The binder covered a patch on tRNA (pseudouridine(54)-N(1))-methyltransferase from Candidatus Methanosuratincola, made up of one helix, the loops on either side of it and an arginine from another helix. The patch was rich in basic side chains, with some nonpolar surface between them.

Target sequence: MRSFILLARKTDLASNRGLLTRFIAGSLLLSHGTRKDVWAAVLFDDEVLVSFEGWAMRNVRPDEQSLSGILRAGLRRAEEGKKPRVLQGVSAKRADIADLAPRLPGRRFFFDGPGSTHGIGADISVVFCCKGIDHGVSDWLKSSGFDPLRLGARRLTADQAAVIVNNAIDRSQP

Starting minibinder, 72 residues: MTVLEAGRELAKVLDKGSENYKVLMRIIEEFDEDGLTDMENHAHYVYGQAGDDEELIDKLDAALDAVLEEQN

The two are predicted to dock like this:
């Protein structure tokens, strides 16, 4: 199972919606359906977690408008204390990173820029950060048992990195 | 409120000449075993398309909640 979590500021939904929506699409969506072994989420800095279950989602469209609408609905509904279901396979609820991170399954990584990481495996969790989140969080994740994940020769955005991780796992499977 | 009733409330917020309205009315008129999923997906598409238009977002909030509440 692959678990991809993007840490974002609430303001990123307006100022950086392309990154957030492409992260969800790159983590979960294929030309013909969804990755059934992927859980992807955005954790906003107001402690709202919007999560997507690849095994449960049905007909979620990959376009920026659809995905940004889902994220906006999740934020608003969680803030208003409404029931967590946003649509089939998508939920929004309050979550604290300190409770969430230790419970993530498999080998736990945080994305740490360029380089090489060997032996990623197919049972992993990866934490990514939007710009402006990362100053104390990576240090805390290291102390919480997360290993650095380094990819490529150039600095990648979280959506690009998620696609590369998926491809690396796909290529390593028989 | 049923998902079809909620869909008709959403239609009241949309411009009747728009593609969004035409797609919504097709979902309502041809409602089948995929109709609930199609309605929810279209409602989120319309909601995301509103962008920074706070007045439109406010009108859409109640309509979106009505579409979603049948499933909670």
């Amino acid at each position: 199972m692959r678990s991809f979590i993007l840490l974002a500021r609430k303001t990123d939904l307006a100022s950086n919606r392309g990154l957030l929506t492409r992260f969800i699409a790159g983590s979960l969506l294929l030309s013909h359906g969804t990755r059934k072994d992927v859980w992807a989420a955005v954790l906003f800095d107001d402690e709202v977690l919007v999560s997507f279950e690849g095994w449960a989602m049905r007909n979620v469209r990959p376009d920026e408008q659809s995905l940004s609408g889902i994220l906006r609905a999740g934020l608003r509904r969680a803030e208003e204390g409404k029931k967590p279901r946003v649509l089939q396979g998508v939920s929004a609820k309050r979550a604290d990173i300190a409770d969430l991170a230790p419970r993530l399954p498999g080998r736990r990584f945080f994305f740490d820029g360029p380089g090489s990481t060997h032996g990623i495996g197919a049972d992993i969790s990866v934490v990514f950060c939007c710009k402006g989140i990362d100053h104390g969080v990576s240090d805390w994740l290291k102390s919480s048992g997360f290993d650095p994940l380094r990819l490529g020769a150039r600095r990648l955005t979280a959506d690009q990195a998620a696609v590369i991780v998926n491809n690396a796992i796909d290529r390593s499977q028989p | 409120m049923t998902v079809l009733e909620a869909g008709r409330e959403l239609a009241k917020v949309l411009d009747k000449g728009s593609e969004n309205y035409k797609v919504l009315m097709r979902i309502i008129e041809e409602f089948d075993e995929d109709g609930l999923t199609d309605m929810e997906n279209h409602a989120h598409y319309v909601y995301g398309q509103a962008g920074d238009d706070e007045e439109l977002i406010d009108k859409l909030d109640a309509a979106l909640d009505a579409v979603l509440e049948e499933q909670n």

Nothing here was made or assayed, and every structure and binding outcome was computed. At the start, the binder's third helix laid H44, Y45 and Y47 against the target, while its fourth helix faced the target's R72, R76 and R77. A script chose the mutations, and each mutant was built on and compared with the best design so far, the incumbent. Mutations always refer to the binder.

Y47H+D65A sharply decreased predicted affinity relative to the incumbent, and the mutant could not be placed reliably. Y47, on the third helix, had covered the target's G69, R72 and A73 and hydrogen-bonded to R76. D65, on the fourth, had formed salt bridges with the target's R76, R77 and K82. Histidine offered a smaller ring and alanine no charge, so either could have been responsible.

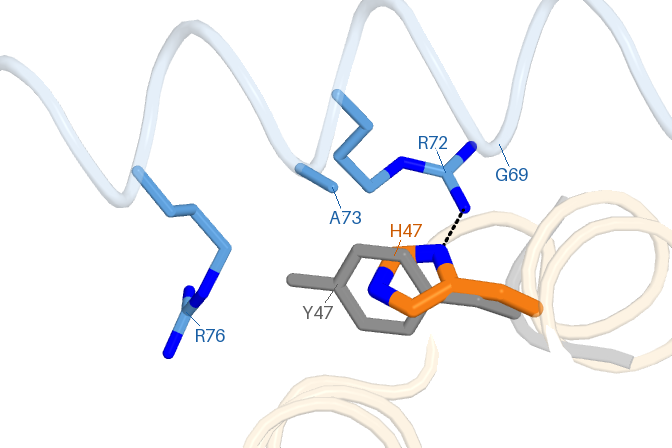
Y47H near the target's G69, R72, A73 and R76, with the old side chain gray, the new one orange and target residues blue. The close-ups each come from a single predicted structure, whose polar contacts are dashed; the text counts only contacts that most of the models share.

According to the prediction, H44F made the binder worse at holding the target. H44, on the third helix, had rested against the target's G69, I70, V86 and L87. Phenylalanine kept the aliphatic partners and traded G69 for A73. A nonpolar ring looked reasonable in such surroundings, and the contacts did not explain the decline.

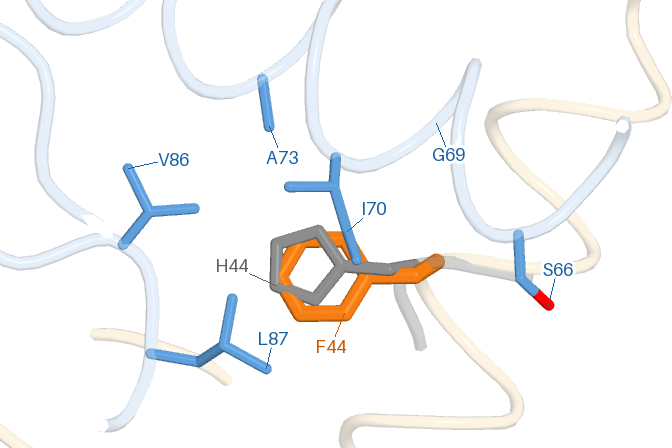
H44F beside the target's G69, I70, A73, V86 and L87.

The Y45K+D61E mutant was predicted to bind far worse than the incumbent, and its position on the target was uncertain. Y45 had lain along the target's R61, D63 and Q65, and the binder's D61 had paired with R76. Lysine removed a flat ring and put positive charge near an arginine, while glutamate only lengthened an acid. The lysine seemed the likelier cause, though the two were not separated.

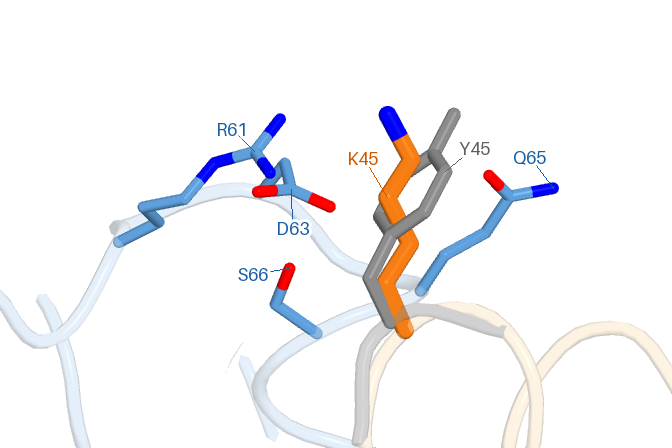
Y45K with the target's R61, D63, Q65 and S66.

In a word, the forecast for I27T was worse, and by a wide margin. I27 sat on the second helix with no lasting target contact, yet the mutant had no dependable binding mode. A smaller, polar threonine may have weakened the binder's own hydrophobic packing, an effect the interface contacts could not show.

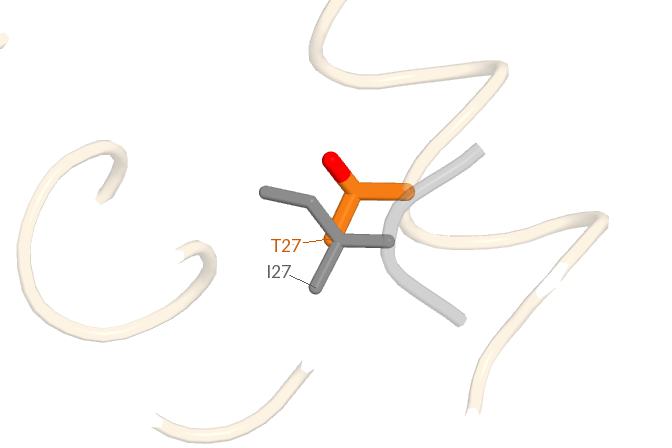
I27T, with no target residue close enough to be drawn.

With Q49D, the modelled binder held the target more firmly, and this mutant became the incumbent. Position 49, on the third helix, leaned on the target's Q65 both before and after, so the contacts alone gave no reason. Added negative charge plausibly suited the basic surface, and later models did show D49 in a salt bridge with the target's R17.

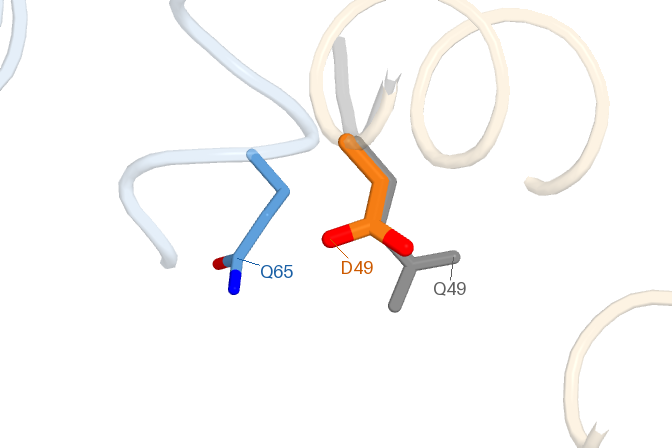
Q49D next to the target's Q65.

G7A+L68D greatly increased predicted affinity, and both mutations were carried forward with Q49D. L68, on the fourth helix, had simply rested against the target's R77, whereas aspartate formed salt bridges with K83 and R85. The binder's Y45 gained hydrogen bonds to Q65 and its E40 reached L87, although Y47 lost its hydrogen bond to R76 and I57 left R72. Position 7, on the first helix, stayed clear of the target, but alanine may have steadied that helix. The new charge pairing was the more visible explanation, without being isolated.

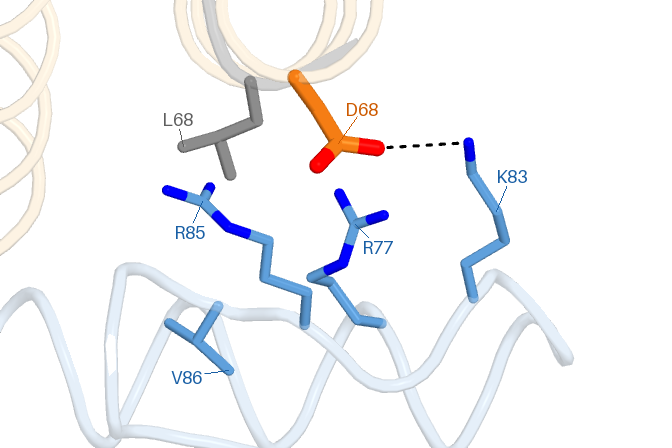
L68D among the target's R77, K83, R85 and V86.

G48Y made the binder much worse at holding the target, according to the prediction, and left no trustworthy placement. G48, on the third helix, had hydrogen-bonded through its backbone to the target's R17. Glycine probably allowed a close approach that a bulky ring could not share without rearranging its neighbors.

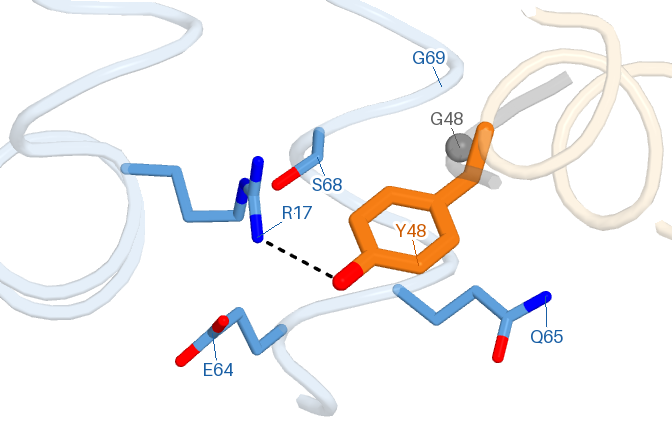
G48Y near the target's R17, Q65, S68 and G69.

The H44T+E54G mutant bound far worse than the incumbent in the prediction. Threonine still met the target's I70 and L87 but fell short of G69 and V86. On the fourth helix, glycine removed the salt bridge from E54 to the target's R76 and may also have loosened the helix. The binder's Y45 picked up S66, which apparently did not make up for the losses.

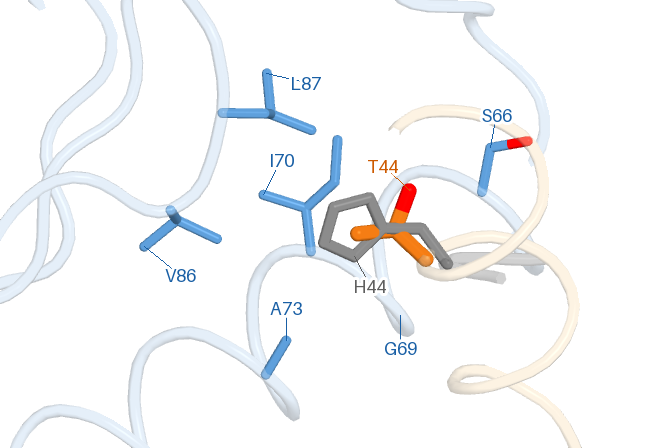
H44T facing the target's G69, I70, V86 and L87.

The one-word summary of the prediction for Y45S was worse. Serine kept the backbone hydrogen bond to the target's Q65 but lost the side-chain bond and the packing against R61 and Q65. As a lone mutation, it showed that the tyrosine side chain mattered, probably because it gave those long target residues a broad face to lie against.

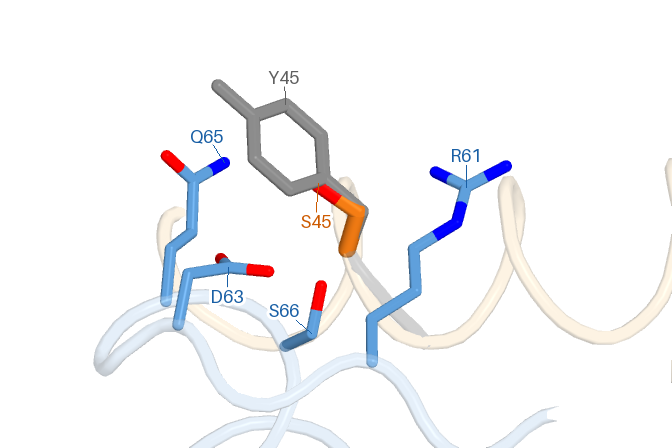
Y45S alongside the target's R61, D63, Q65 and S66.

With I57Q+D61H, the binder was expected to hold the target much less firmly. Both fourth-helix residues had engaged the target's R76, I57 by nonpolar contact and D61 by a salt bridge. Glutamine only grazed R76, and histidine sat against A73 and R76 without the charge pairing. The backbone hydrogen bond from the binder's G51 to R72 also disappeared. Removing an acid from beside the target's E80 should have eased repulsion, but the weaker hold on R76 seemed to count for more.

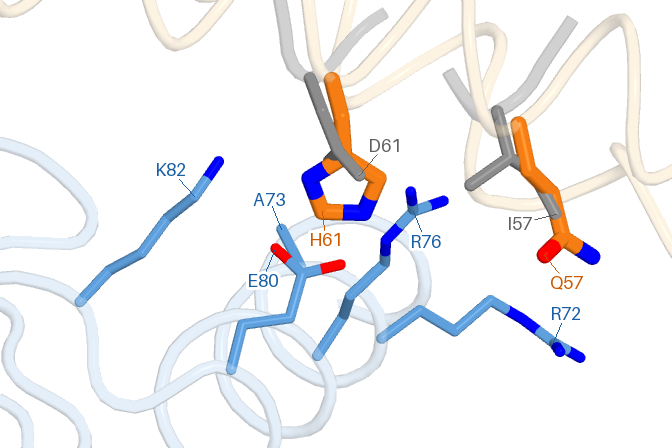
D61H and I57Q around the target's R72, A73, R76 and E80.

For E40K+Y47R+D49Y, computed affinity fell steeply, and no convincing complex emerged. E40 had paired with the target's R85, D49 had paired with R17, and Y47 had covered G69, R72 and A73. The mutant removed those acids and brought positive side chains toward target arginines. Repulsion was a natural inference, though no single mutation could be blamed.

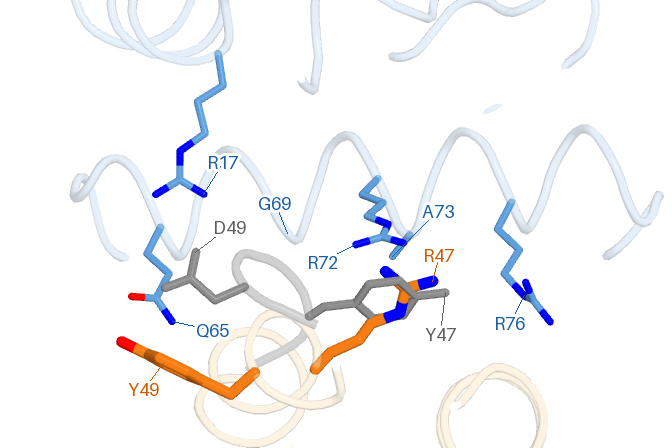
Y47R and D49Y laid onto the earlier design's pose, near the target's R17, Q65, G69 and R72.

According to the prediction, E40D+D65E left the binder far worse at holding the target, with its placement unresolved. E40 had reached the target's R85 and L87, and D65 had bridged to R77 and K82. Both charges were preserved, but one side chain was shortened and the other lengthened. This suggested that reach, or the helix preference of each acid, mattered at one or both sites.

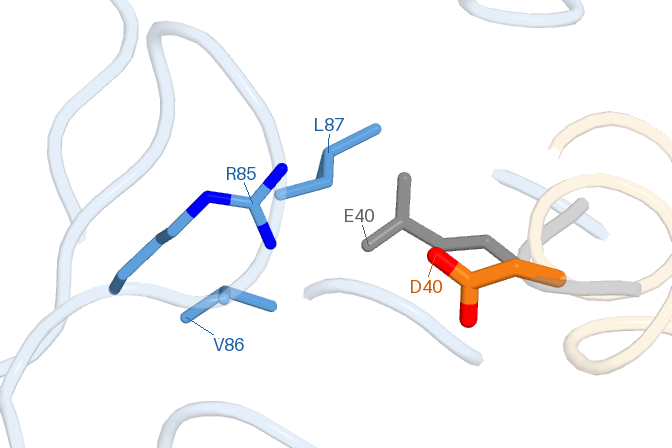
E40D laid onto the earlier design's pose, by the target's R85, V86 and L87.

The E40G+H44Q+N72Q mutant was predicted to bind much worse than the incumbent and did not settle into a credible position. Glycine gave up the contacts of E40 with the target's R85 and L87, and glutamine replaced the ring facing I70 and V86 with a flexible polar chain. The binder's terminal N72 had only brushed K83, so the third-helix mutations were the likelier causes.

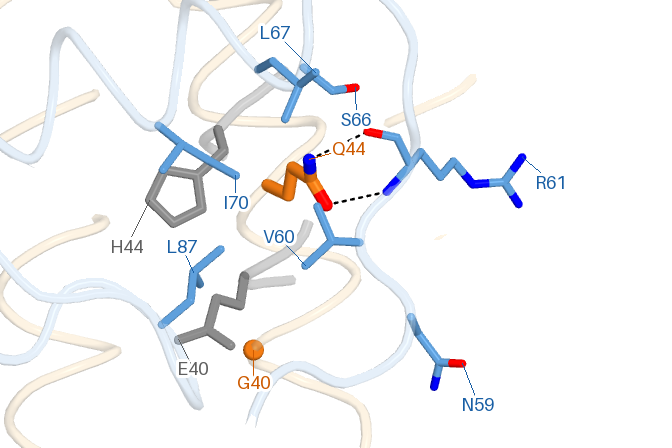
H44Q and E40G with the target's N59, R61, S66, I70 and L87.

Summed up briefly, H44V+Y45T+G48Y was far worse in the prediction. Valine at 44 kept only the target's I70 and L87, and threonine at 45 lost R61 and the hydrogen bonds to Q65. This time Y48 was accommodated, touching Q65 and S68 and hydrogen-bonding to R17. However, the binder's D49 lost its salt bridge to R17 and its D58 lost one to R76, while D61 gained one to R77. The added ring apparently could not replace what was lost around it.

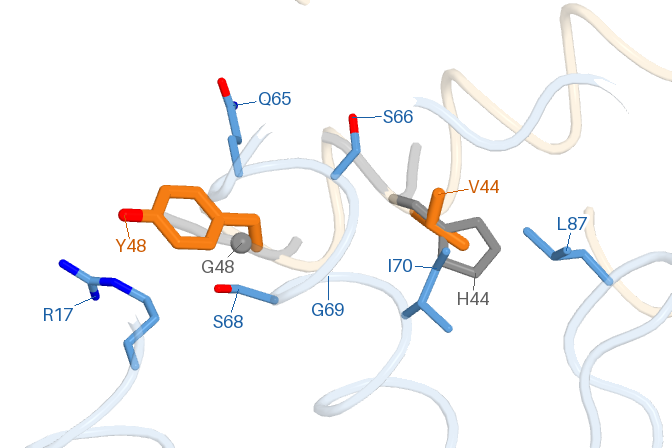
H44V and G48Y near the target's R17, Q65, S68, I70 and L87.

With E40Q+H44Q+D68L, the modelled binder held the target far less firmly. Q40 made no stable contact, and Q44 touched the target's S66 and I70 but no longer V86 or L87. Restoring leucine at 68 exchanged the salt bridges to K83 and R85 for glancing contacts. Together the mutations largely released the target's loop from K83 to L87, which probably explained the drop.

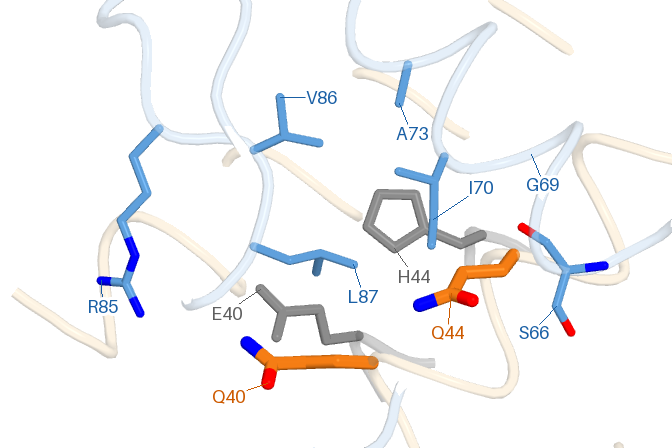
H44Q and E40Q opposite the target's S66, I70, R85, V86 and L87.

Y45Q+D52L+E54L brought a large decrease in predicted affinity, and the binder shifted on the target. Q45 left the target's Q65 to hydrogen-bond with the backbone of N59 and R61. H44 gained hydrogen bonds, while the binder's T37 and N41 lost N59. Leucine at 54 touched R76 but could not pair with its charge, and leucine at loop position 52 gave up a faint contact with R72. The new bonds seemed a poor exchange for the tyrosine and the acids.

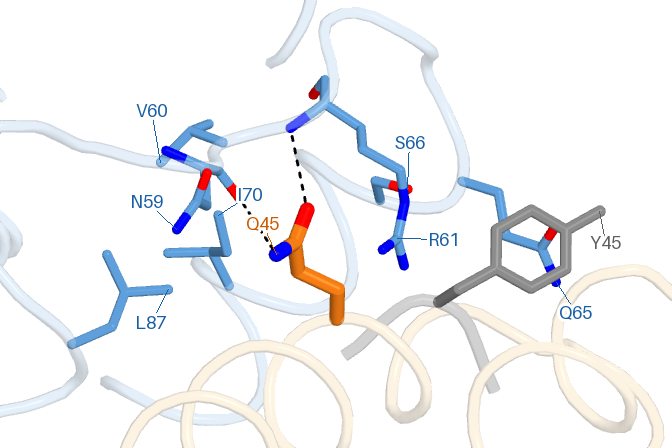
Y45Q amid the target's N59, R61, Q65, S66 and I70.

N41Y+H44Q+D65Q was predicted to make the binder much worse at holding the target, and the models gave no reliable arrangement. N41, on the third helix, had hydrogen-bonded to the backbone of the target's N59, in a spot that tyrosine may have crowded. The glutamines removed the ring at 44 and the charge that had paired with the target's R77 and K82. Their separate effects could not be told apart.

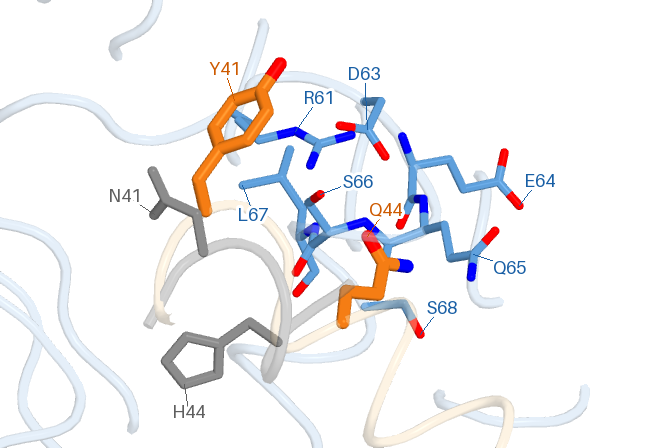
H44Q and N41Y laid onto the earlier design's pose, near the target's R61, D63, Q65 and S66.

According to the prediction, the H44F+I57L+D58N mutant bound better than the incumbent, and it took over. F44 again met the target's I70, A73, V86 and L87. L57 kept the contact with R76, and N58 turned a salt bridge to R76 into a hydrogen bond, while the binder's E40 lost its salt bridge to R85. The contacts did not clearly explain the gain. H44F alone had been unfavorable in the starting design, so its effect may have depended on the background, or the other mutations may have outweighed it. Asparagine perhaps relieved charge crowding between the binder's E54 and D61.

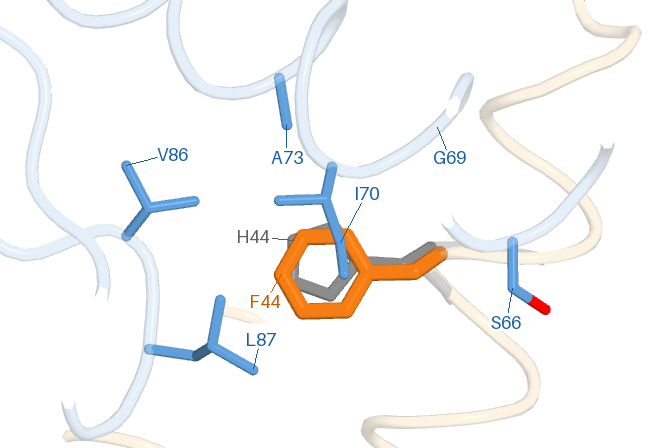
H44F against the target's G69, I70, A73, V86 and L87.

That mutant was the best design overall. It carried G7A+H44F+Q49D+I57L+D58N+L68D and was predicted to bind far better than the start, with a confidently modelled interface.

Final sequence: MTVLEAARELAKVLDKGSENYKVLMRIIEEFDEDGLTDMENHAFYVYGDAGDDEELLNKLDAALDAVDEEQN

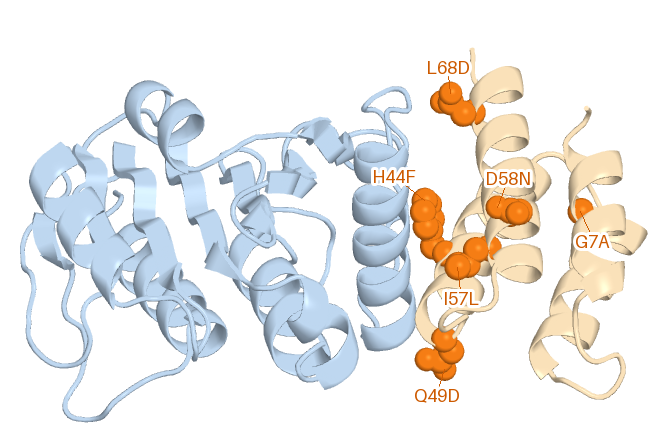
The whole final complex, with the target pale blue, the binder pale orange and side chains that differ from the start as orange spheres.

The predictions favored a binder with aromatic rings on its third helix and acids around them. Position 44 suited a ring, histidine or phenylalanine, against the target's I70, V86 and L87. Tyrosine was preferred at 45, along R61 and Q65, and was retained at 47, over G69, R72 and A73. Glycine at 48 and aspartate at 49 suited the approach to R17. On the fourth helix, the favored design met the target's R76 with acids at 54 and 61, an aliphatic residue at 57 and an amide at 58, and it met R77 and R85 with aspartates at 65 and 68.

The predictions disfavored small or polar replacements for the rings, bulk at 48 and threonine at 27, away from the interface. Mutants that added positive charge, stripped most of these acids' charge pairings or changed the lengths of E40 and D65 also fared poorly. Many of those mutations came in groups, so the case for an acidic border around an aromatic center was stronger than the case for any one acid.